Side-chain swaps in an antibody Fv against ribonuclease VapC

The target is ribonuclease VapC from Jiangella, possibly one domain of it: MIIVDASVVAEALRDHTSGYMSVLMTGEAAAPAHVDAEVLSVLRGLVRGGHLKGEDLPAYVEALATAPIDRLDVPVLLSTAVTMFDNLSAYDALYVAAAMHHDARLATRDRGMAQIASRLGVPLVAVT

The starting antibody Fv is: VH: QVQLQESGAELVRPGASVKLSCKASGYTFTEFLLNWVKQRPGQGLEWIGNIFPGNGDTNYNQKFKDKATLTVDKSSNTAYIQLSSPTSEDSAVYYCTRAYNARTYWGQGTTLTVSA VL: DIQLTQSPALMSASPGEKVTMTCSASSSGGLKYWYQQKPRSSPKPWIYLTSNLASGVPARFSGSGSGTSYSLTISSMEAEDAATYYCQQDSSTSSTFGGGTKLELK

In silico complex, binder last:
Amino acid sequence: MIIVDASVVAEALRDHTSGYMSVLMTGEAAAPAHVDAEVLSVLRGLVRGGHLKGEDLPAYVEALATAPIDRLDVPVLLSTAVTMFDNLSAYDALYVAAAMHHDARLATRDRGMAQIASRLGVPLVAVT
Amino acid sequence: QVQLQESGAELVRPGASVKLSCKASGYTFTEFLLNWVKQRPGQGLEWIGNIFPGNGDTNYNQKFKDKATLTVDKSSNTAYIQLSSPTSEDSAVYYCTRAYNARTYWGQGTTLTVSA
Amino acid sequence: DIQLTQSPALMSASPGEKVTMTCSASSSGGLKYWYQQKPRSSPKPWIYLTSNLASGVPARFSGSGSGTSYSLTISSMEAEDAATYYCQQDSSTSSTFGGGTKLELK
Repeated sequence: MIIVDASVVAEALRDHTSGYMSVLMTGEAAAPAHVDAEVLSVLRGLVRGGHLKGEDLPAYVEALATAPIDRLDVPVLLSTAVTMFDNLSAYDALYVAAAMHHDARLATRDRGMAQIASRLGVPLVAVT
Repeated sequence: QVQLQESGAELVRPGASVKLSCKASGYTFTEFLLNWVKQRPGQGLEWIGNIFPGNGDTNYNQKFKDKATLTVDKSSNTAYIQLSSPTSEDSAVYYCTRAYNARTYWGQGTTLTVSA
Repeated sequence: DIQLTQSPALMSASPGEKVTMTCSASSSGGLKYWYQQKPRSSPKPWIYLTSNLASGVPARFSGSGSGTSYSLTISSMEAEDAATYYCQQDSSTSSTFGGGTKLELK
């Protein structure tokens, strides 16, 4: 099992030739269920920043909805996630908590998340 | 068992670039961050920075950003620190560490001496 | 940048005495650790995540704290406990060590 965060999922959707898409296509990708809301937030930011056309959003949303990602329950992660609040946002802490709870590896583009996860003993996935 | 084997002691002249090594074994080198720590004689520990060997991404203490360059060779499971334009203030023991809660693993340290 | 102040910088204790040393951070964030270092040796993991003893650490050691202050306590000093102790605090962007507390046998 490989926990993927919104940064990995969003990049895979934008560049299908990237190693991030290859991670999704392993059949091992999973994420806490809040990942979909976070990816929508990233896509919204890209449109507002001029890096993505708003007319392309329906295609990205369909790709997200059909992506081979196992969505994991959030409630079981909450007590672990709060222990990280001095270092990570609630959204970021849930990805690390999921990796710890499921004894999984973590794929992220966020260096801060990677640093905390590695310190807590979560193996990281190198992409590309 | 996890081991971090550092290179031997170095004696260099001021300004002569130097590269120290740390060979990792007993774990998957590409899956965990590797840190470098400096300790001057009779002084405390200073974090220099870290590297993710899987992709080469680095994070530096601002104090060392223009002094140290961290690299890896994935084929040999070896991490490197290169020190630019060494001065006597760079004379220290340099440790590589793999941070892990209950078992932060430390190399034995490499003594660097910079002398005129 | 997080700054860590360890106090005292130097202390001594007789066998059987209770020892407490502190680490004060400039901000409350971070994962908190302690290391023991003896002369000519690399630091050894001692306490992790504020209060958990590393493997092989005697039960007379304990860690506690919250917010910007955390401490290492030895309930009853033994000769082998004479060493320098360093605190460390990790954040998402950096790592910082305290200046050290040298503990000597009186």

The site centers on a target helix bearing R111, Q115, S118 and R119, followed by an extended stretch through P123 and L124, with N87 on a neighboring loop. Numbering runs sequentially along each chain. All structures and binding effects here are computed, not measured. Each mutant is compared with the parent sequence, meaning the best design so far.

The mutant with heavy-chain A99N and N101Y and light-chain D90S is predicted to bind far worse. In the parent, all three positions touch target R119, with light-chain D90 forming a salt bridge. The mutant has no reliable pose to inspect. Removing the arginine's charged partner is a plausible cause, though crowding by the larger heavy-chain residues could contribute.

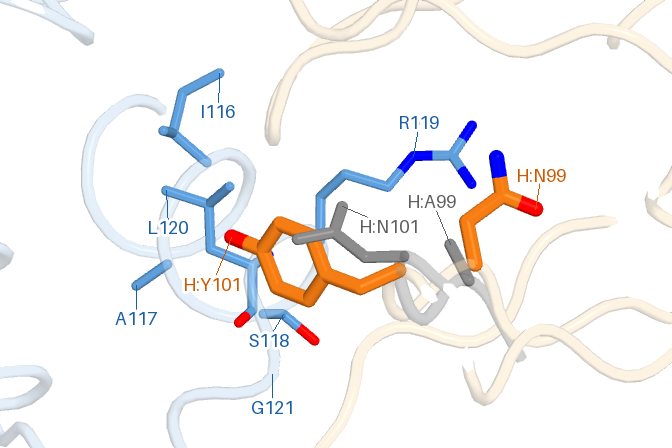
Heavy-chain N101Y and A99N, laid onto the parent's pose near target R119 and L120, with old side chains gray, new ones orange and target residues blue. The close-ups each come from a single predicted structure, whose polar contacts are dashed; the discussion ignores those that don't recur across predictions.

With heavy-chain F32Q and light-chain G30D and S95G, predicted affinity falls steeply. Heavy-chain F32 had rested on target G121 and P123, light-chain G30 made a backbone hydrogen bond with target N87, and light-chain S95 had no lasting contact. Glutamine may replace the flat, nonpolar ring poorly, but the model cannot place this mutant with confidence.

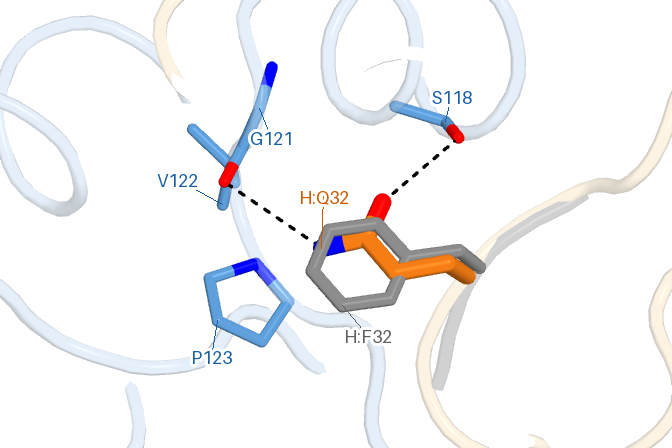
Heavy-chain F32Q beside target S118, G121, V122 and P123.

Together, heavy-chain D57E and light-chain G30N are predicted to be detrimental. The glutamate keeps the salt bridge to target R111 but loses the packing, while the asparagine gives up the backbone bond to target N87. The pose shifts, and heavy-chain L33 loses several contacts. Preserving a charge does not guarantee the same fit.

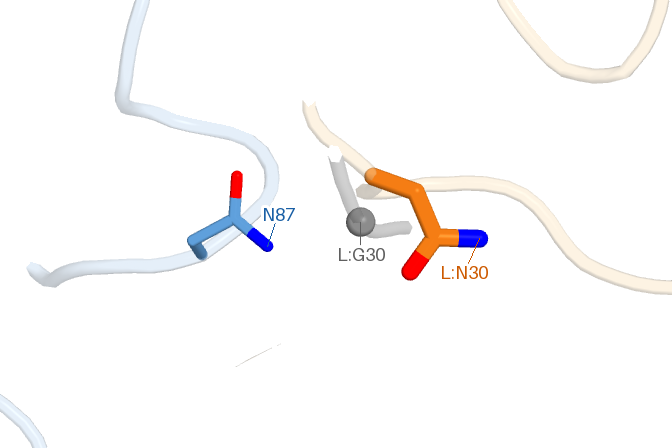
Light-chain G30N beside target N87.

Next come heavy-chain D57W and N59T with light-chain L31Y: modelled binding improves. The tryptophan trades the salt bridge for packing against target R109 and R111, and the threonine loses a hydrogen bond to target Q115. The tyrosine keeps leucine's contacts with target I116, R119 and L120 and adds N87. Broader aromatic surfaces may outweigh the lost polar bonds, although no swap is tested alone. This mutant becomes the parent.

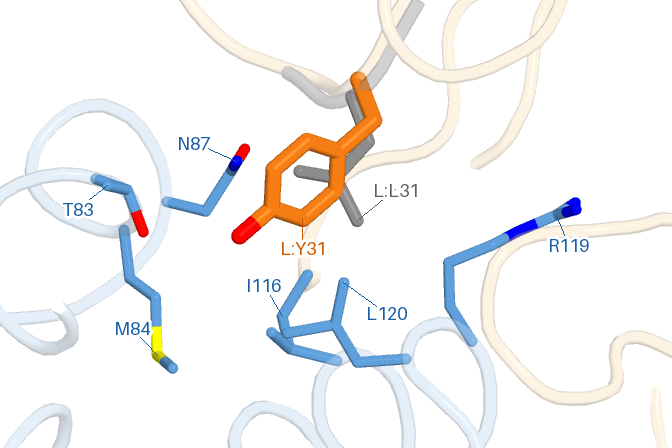
Light-chain L31Y among target N87, I116, R119 and L120.

Judged against this new parent, heavy-chain T104W gives weaker predicted binding. Threonine hydrogen-bonds to target R119, whereas tryptophan hardly reaches it, and the pose moves. The position seems to suit a small polar group better than a bulky ring.

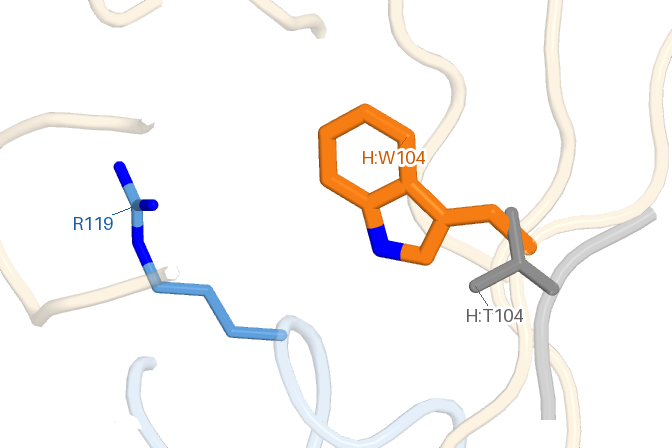
Heavy-chain T104W near target R119, with the parent laid onto the new pose.

The mutant carrying heavy-chain W57Y and light-chain G29N and G30H is expected to bind worse. Tyrosine only grazes target R111, where tryptophan lay against both R109 and R111. Light-chain position 29 stays peripheral, but the histidine loses glycine's backbone bond to target N87. Either the smaller ring or the altered loop could be responsible.

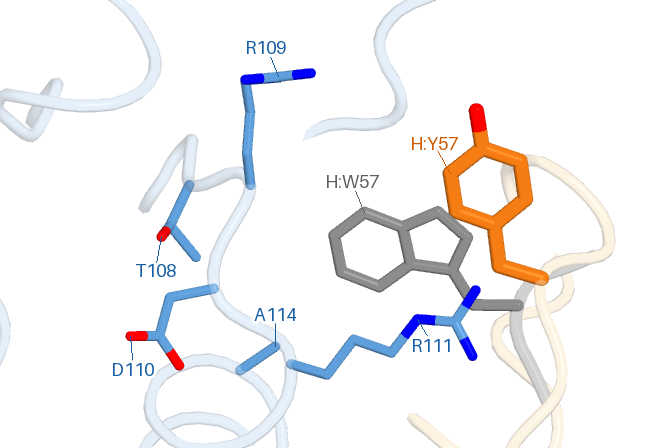
Heavy-chain W57Y beside target R109, D110, R111 and A114.

With heavy-chain L33T and F52T and light-chain Y33A, computed affinity drops sharply. Heavy-chain T33 adds a hydrogen bond to target S118 but leaves Q115. Heavy-chain T52 loses the ring's packing on target L124 and A126, and the alanine scarcely touches target R119. All three side chains shrink, probably leaving gaps that the new bond cannot offset.

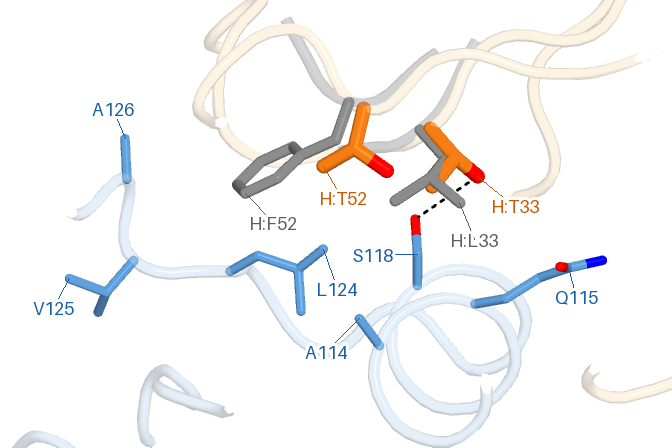
Heavy-chain L33T and F52T near target Q115, S118, L124 and A126.

On its own, heavy-chain Y100H is predicted to be beneficial. Tyrosine only brushed target G121, and histidine brushes R119 and G121. Nearby, heavy-chain N101 gains packing on target L120 while heavy-chain A102 loses a backbone bond to target R119. These contacts do not clearly explain the gain. The swap is carried forward.

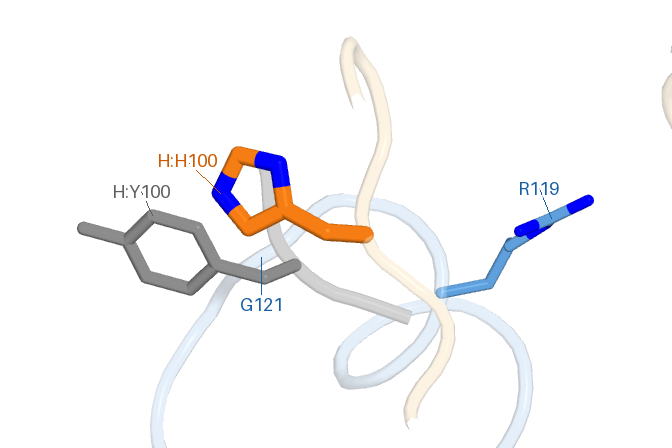
Heavy-chain Y100H near target R119 and G121.

For heavy-chain L33H with F52L, predicted binding improves. Histidine keeps the contacts with target Q115 and S118, reaches A114 and adds a hydrogen bond to S118. The new leucine still packs on target L124, though not A126. Unlike the earlier threonines, this pair seems to add a polar bond while retaining enough bulk. Both swaps join the parent.

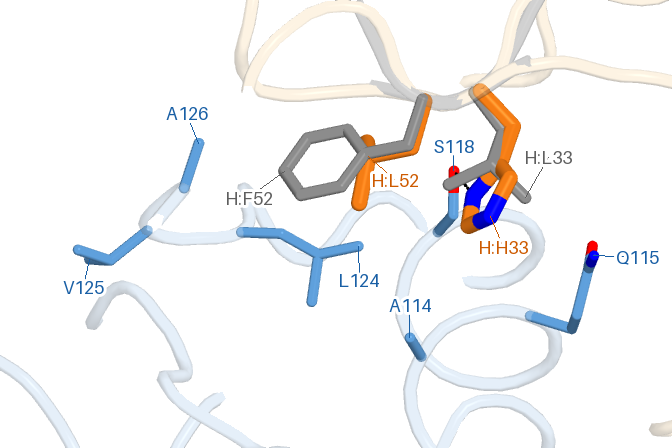
Heavy-chain L33H and F52L near target A114, Q115, S118 and L124.

Relative to that parent, heavy-chain N55H leaves predicted binding about the same. Asparagine skimmed the target's end, A126 to T128, while histidine packs on L124 and A126 and bonds to the V125 backbone. Extra contacts need not bring a gain, and the swap is not kept.

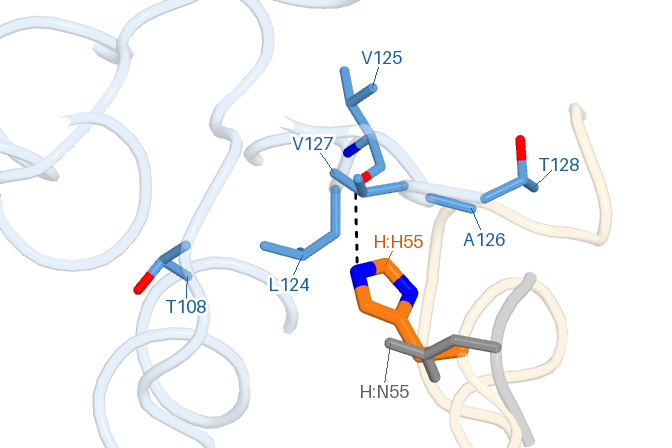
Heavy-chain N55H beside target L124, V125 and A126.

The mutant with heavy-chain W57G and light-chain G29K and S92G is predicted to bind worse. By now the tryptophan covers target R109, D110, R111 and A114, and glycine abandons nearly all of that. Light-chain G92 loses serine's packing on target G112 and I116, while the lysine stays marginal. Lost packing is the likely cost.

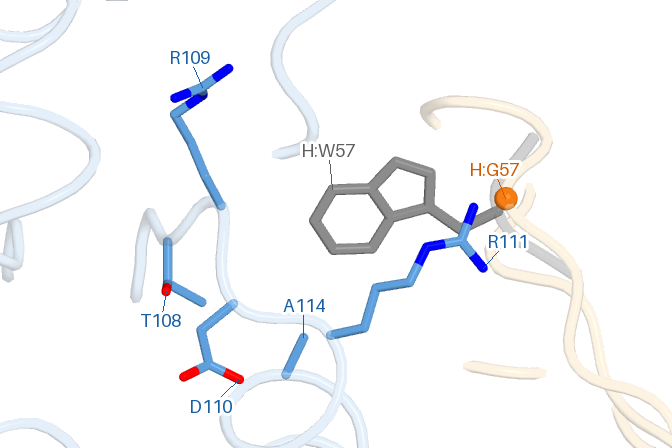
Heavy-chain W57G beside target R109, D110, R111 and A114.

When heavy-chain H33L and T104V accompany light-chain D90E, modelled affinity slips. Leucine gives up target A114 and the extra bond to S118. Valine resembles threonine in shape but lacks the hydroxyl that bonded to target R119. Glutamate retains the salt bridge, yet light-chain Q88 loses its bond to that arginine. The lost hydrogen bonds may together explain the decline.

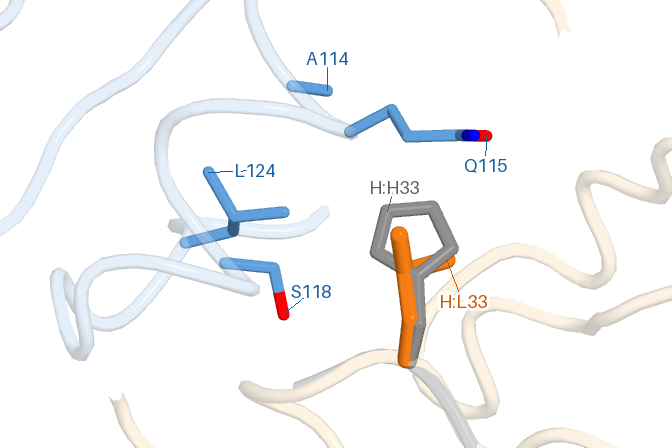
Heavy-chain H33L near target A114, Q115 and S118.

Light-chain Y31F is predicted to be roughly neutral. Removing the hydroxyl loses contact with target N87, but the ring still sits on I116 and L120, suggesting that this nonpolar packing matters more. The parent keeps tyrosine.

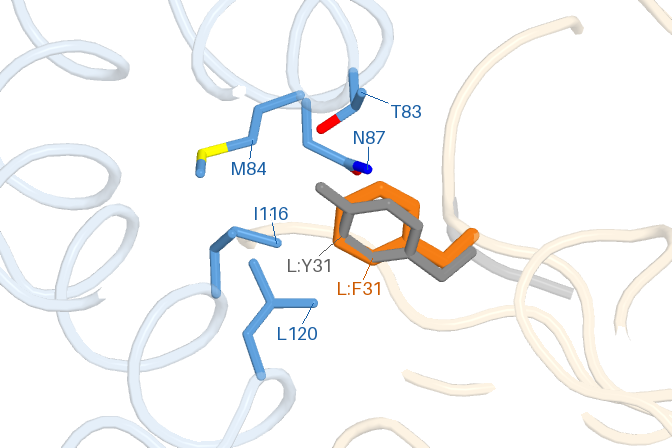
Light-chain Y31F near target N87, I116 and L120.

For heavy-chain N101S, computed binding holds about level. In this parent, asparagine only skims target R119 to G121, while serine makes a backbone bond with R119 and packs on L120. These contacts come and go between mutants and may count for little. The parent is unchanged.

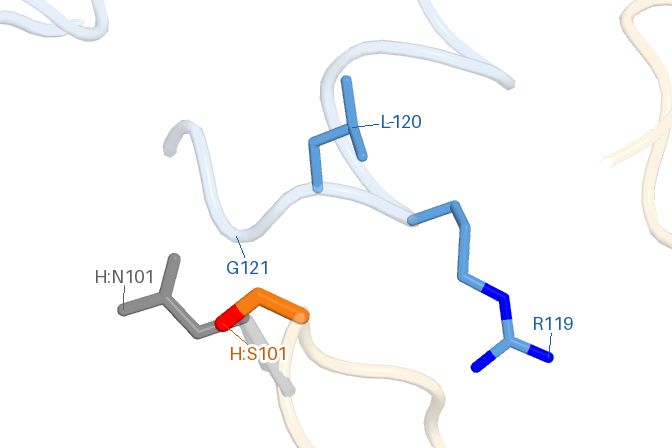
Heavy-chain N101S beside target R119, L120 and G121.

Compared with the parent, heavy-chain F32V plus T59Q weakens predicted binding. Valine loses the ring's packing across target G121, V122 and P123. Glutamine hydrogen-bonds to target Q115, as threonine does in this parent. The missing ring is therefore the likelier cause, although light-chain Q88 also releases target R119.

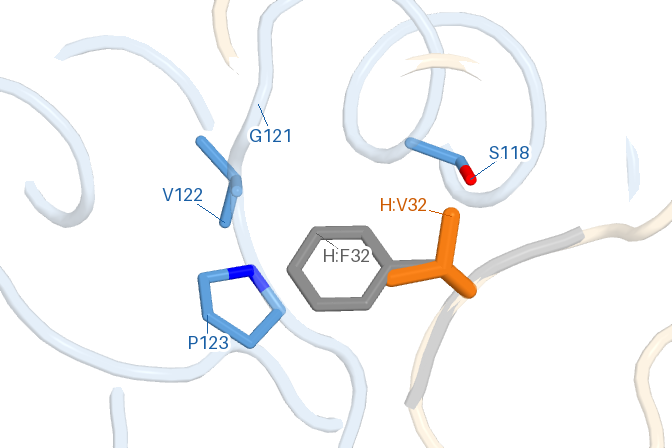
Heavy-chain F32V near target S118, G121, V122 and P123.

The heavy-chain N50D and A99R mutant is expected to bind worse. Aspartate keeps the bond to target Q115 and adds a salt bridge to R119. The new arginine packs on target R119 as alanine did, but heavy-chain T104 and light-chain Y33 lose their bonds to it. A long, positive side chain may disturb the pocket around a target residue of like charge.

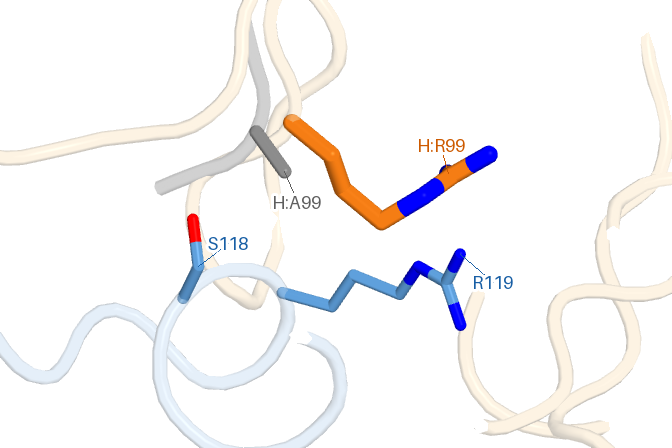
Heavy-chain A99R beside target S118 and R119.

The best design carries heavy-chain L33H, F52L, D57W, N59T and Y100H and light-chain L31Y. It has a confidently modelled interface and is predicted to bind far better than the start.

Its sequence is: VH: QVQLQESGAELVRPGASVKLSCKASGYTFTEFHLNWVKQRPGQGLEWIGNILPGNGWTTYNQKFKDKATLTVDKSSNTAYIQLSSPTSEDSAVYYCTRAHNARTYWGQGTTLTVSA VL: DIQLTQSPALMSASPGEKVTMTCSASSSGGYKYWYQQKPRSSPKPWIYLTSNLASGVPARFSGSGSGTSYSLTISSMEAEDAATYYCQQDSSTSSTFGGGTKLELK

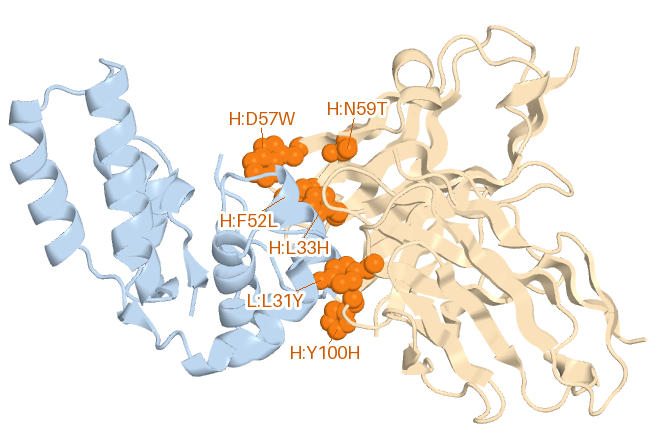
The final complex, with the target pale blue, the binder pale orange and side chains that differ from the start as orange spheres.

The predictions favor an intact pocket around target R119: an acid at light-chain 90, hydrogen bonds from light-chain Y33, Y35 and Q88 and heavy-chain T104, and a small residue at heavy-chain 99. Along the same helix, they favor heavy-chain H33, which both packs and bonds at target S118, with heavy-chain N50 and T59 as polar partners for target Q115.

Around this center, the preference is for broad packing: heavy-chain W57 over target R109 to A114, heavy-chain F32 over target G121 to P123, a sizeable nonpolar residue at heavy-chain 52 against target L124, and tyrosine or phenylalanine at light-chain 31 against target I116 and L120. Histidine is favored over tyrosine at heavy-chain 100, for unclear reasons.

The models argue against crowding the R119 pocket, removing its polar partners, stripping away the packing side chains or replacing light-chain G30. Most of these cautions come from combined swaps, so they are firmer for the groups than for any single position.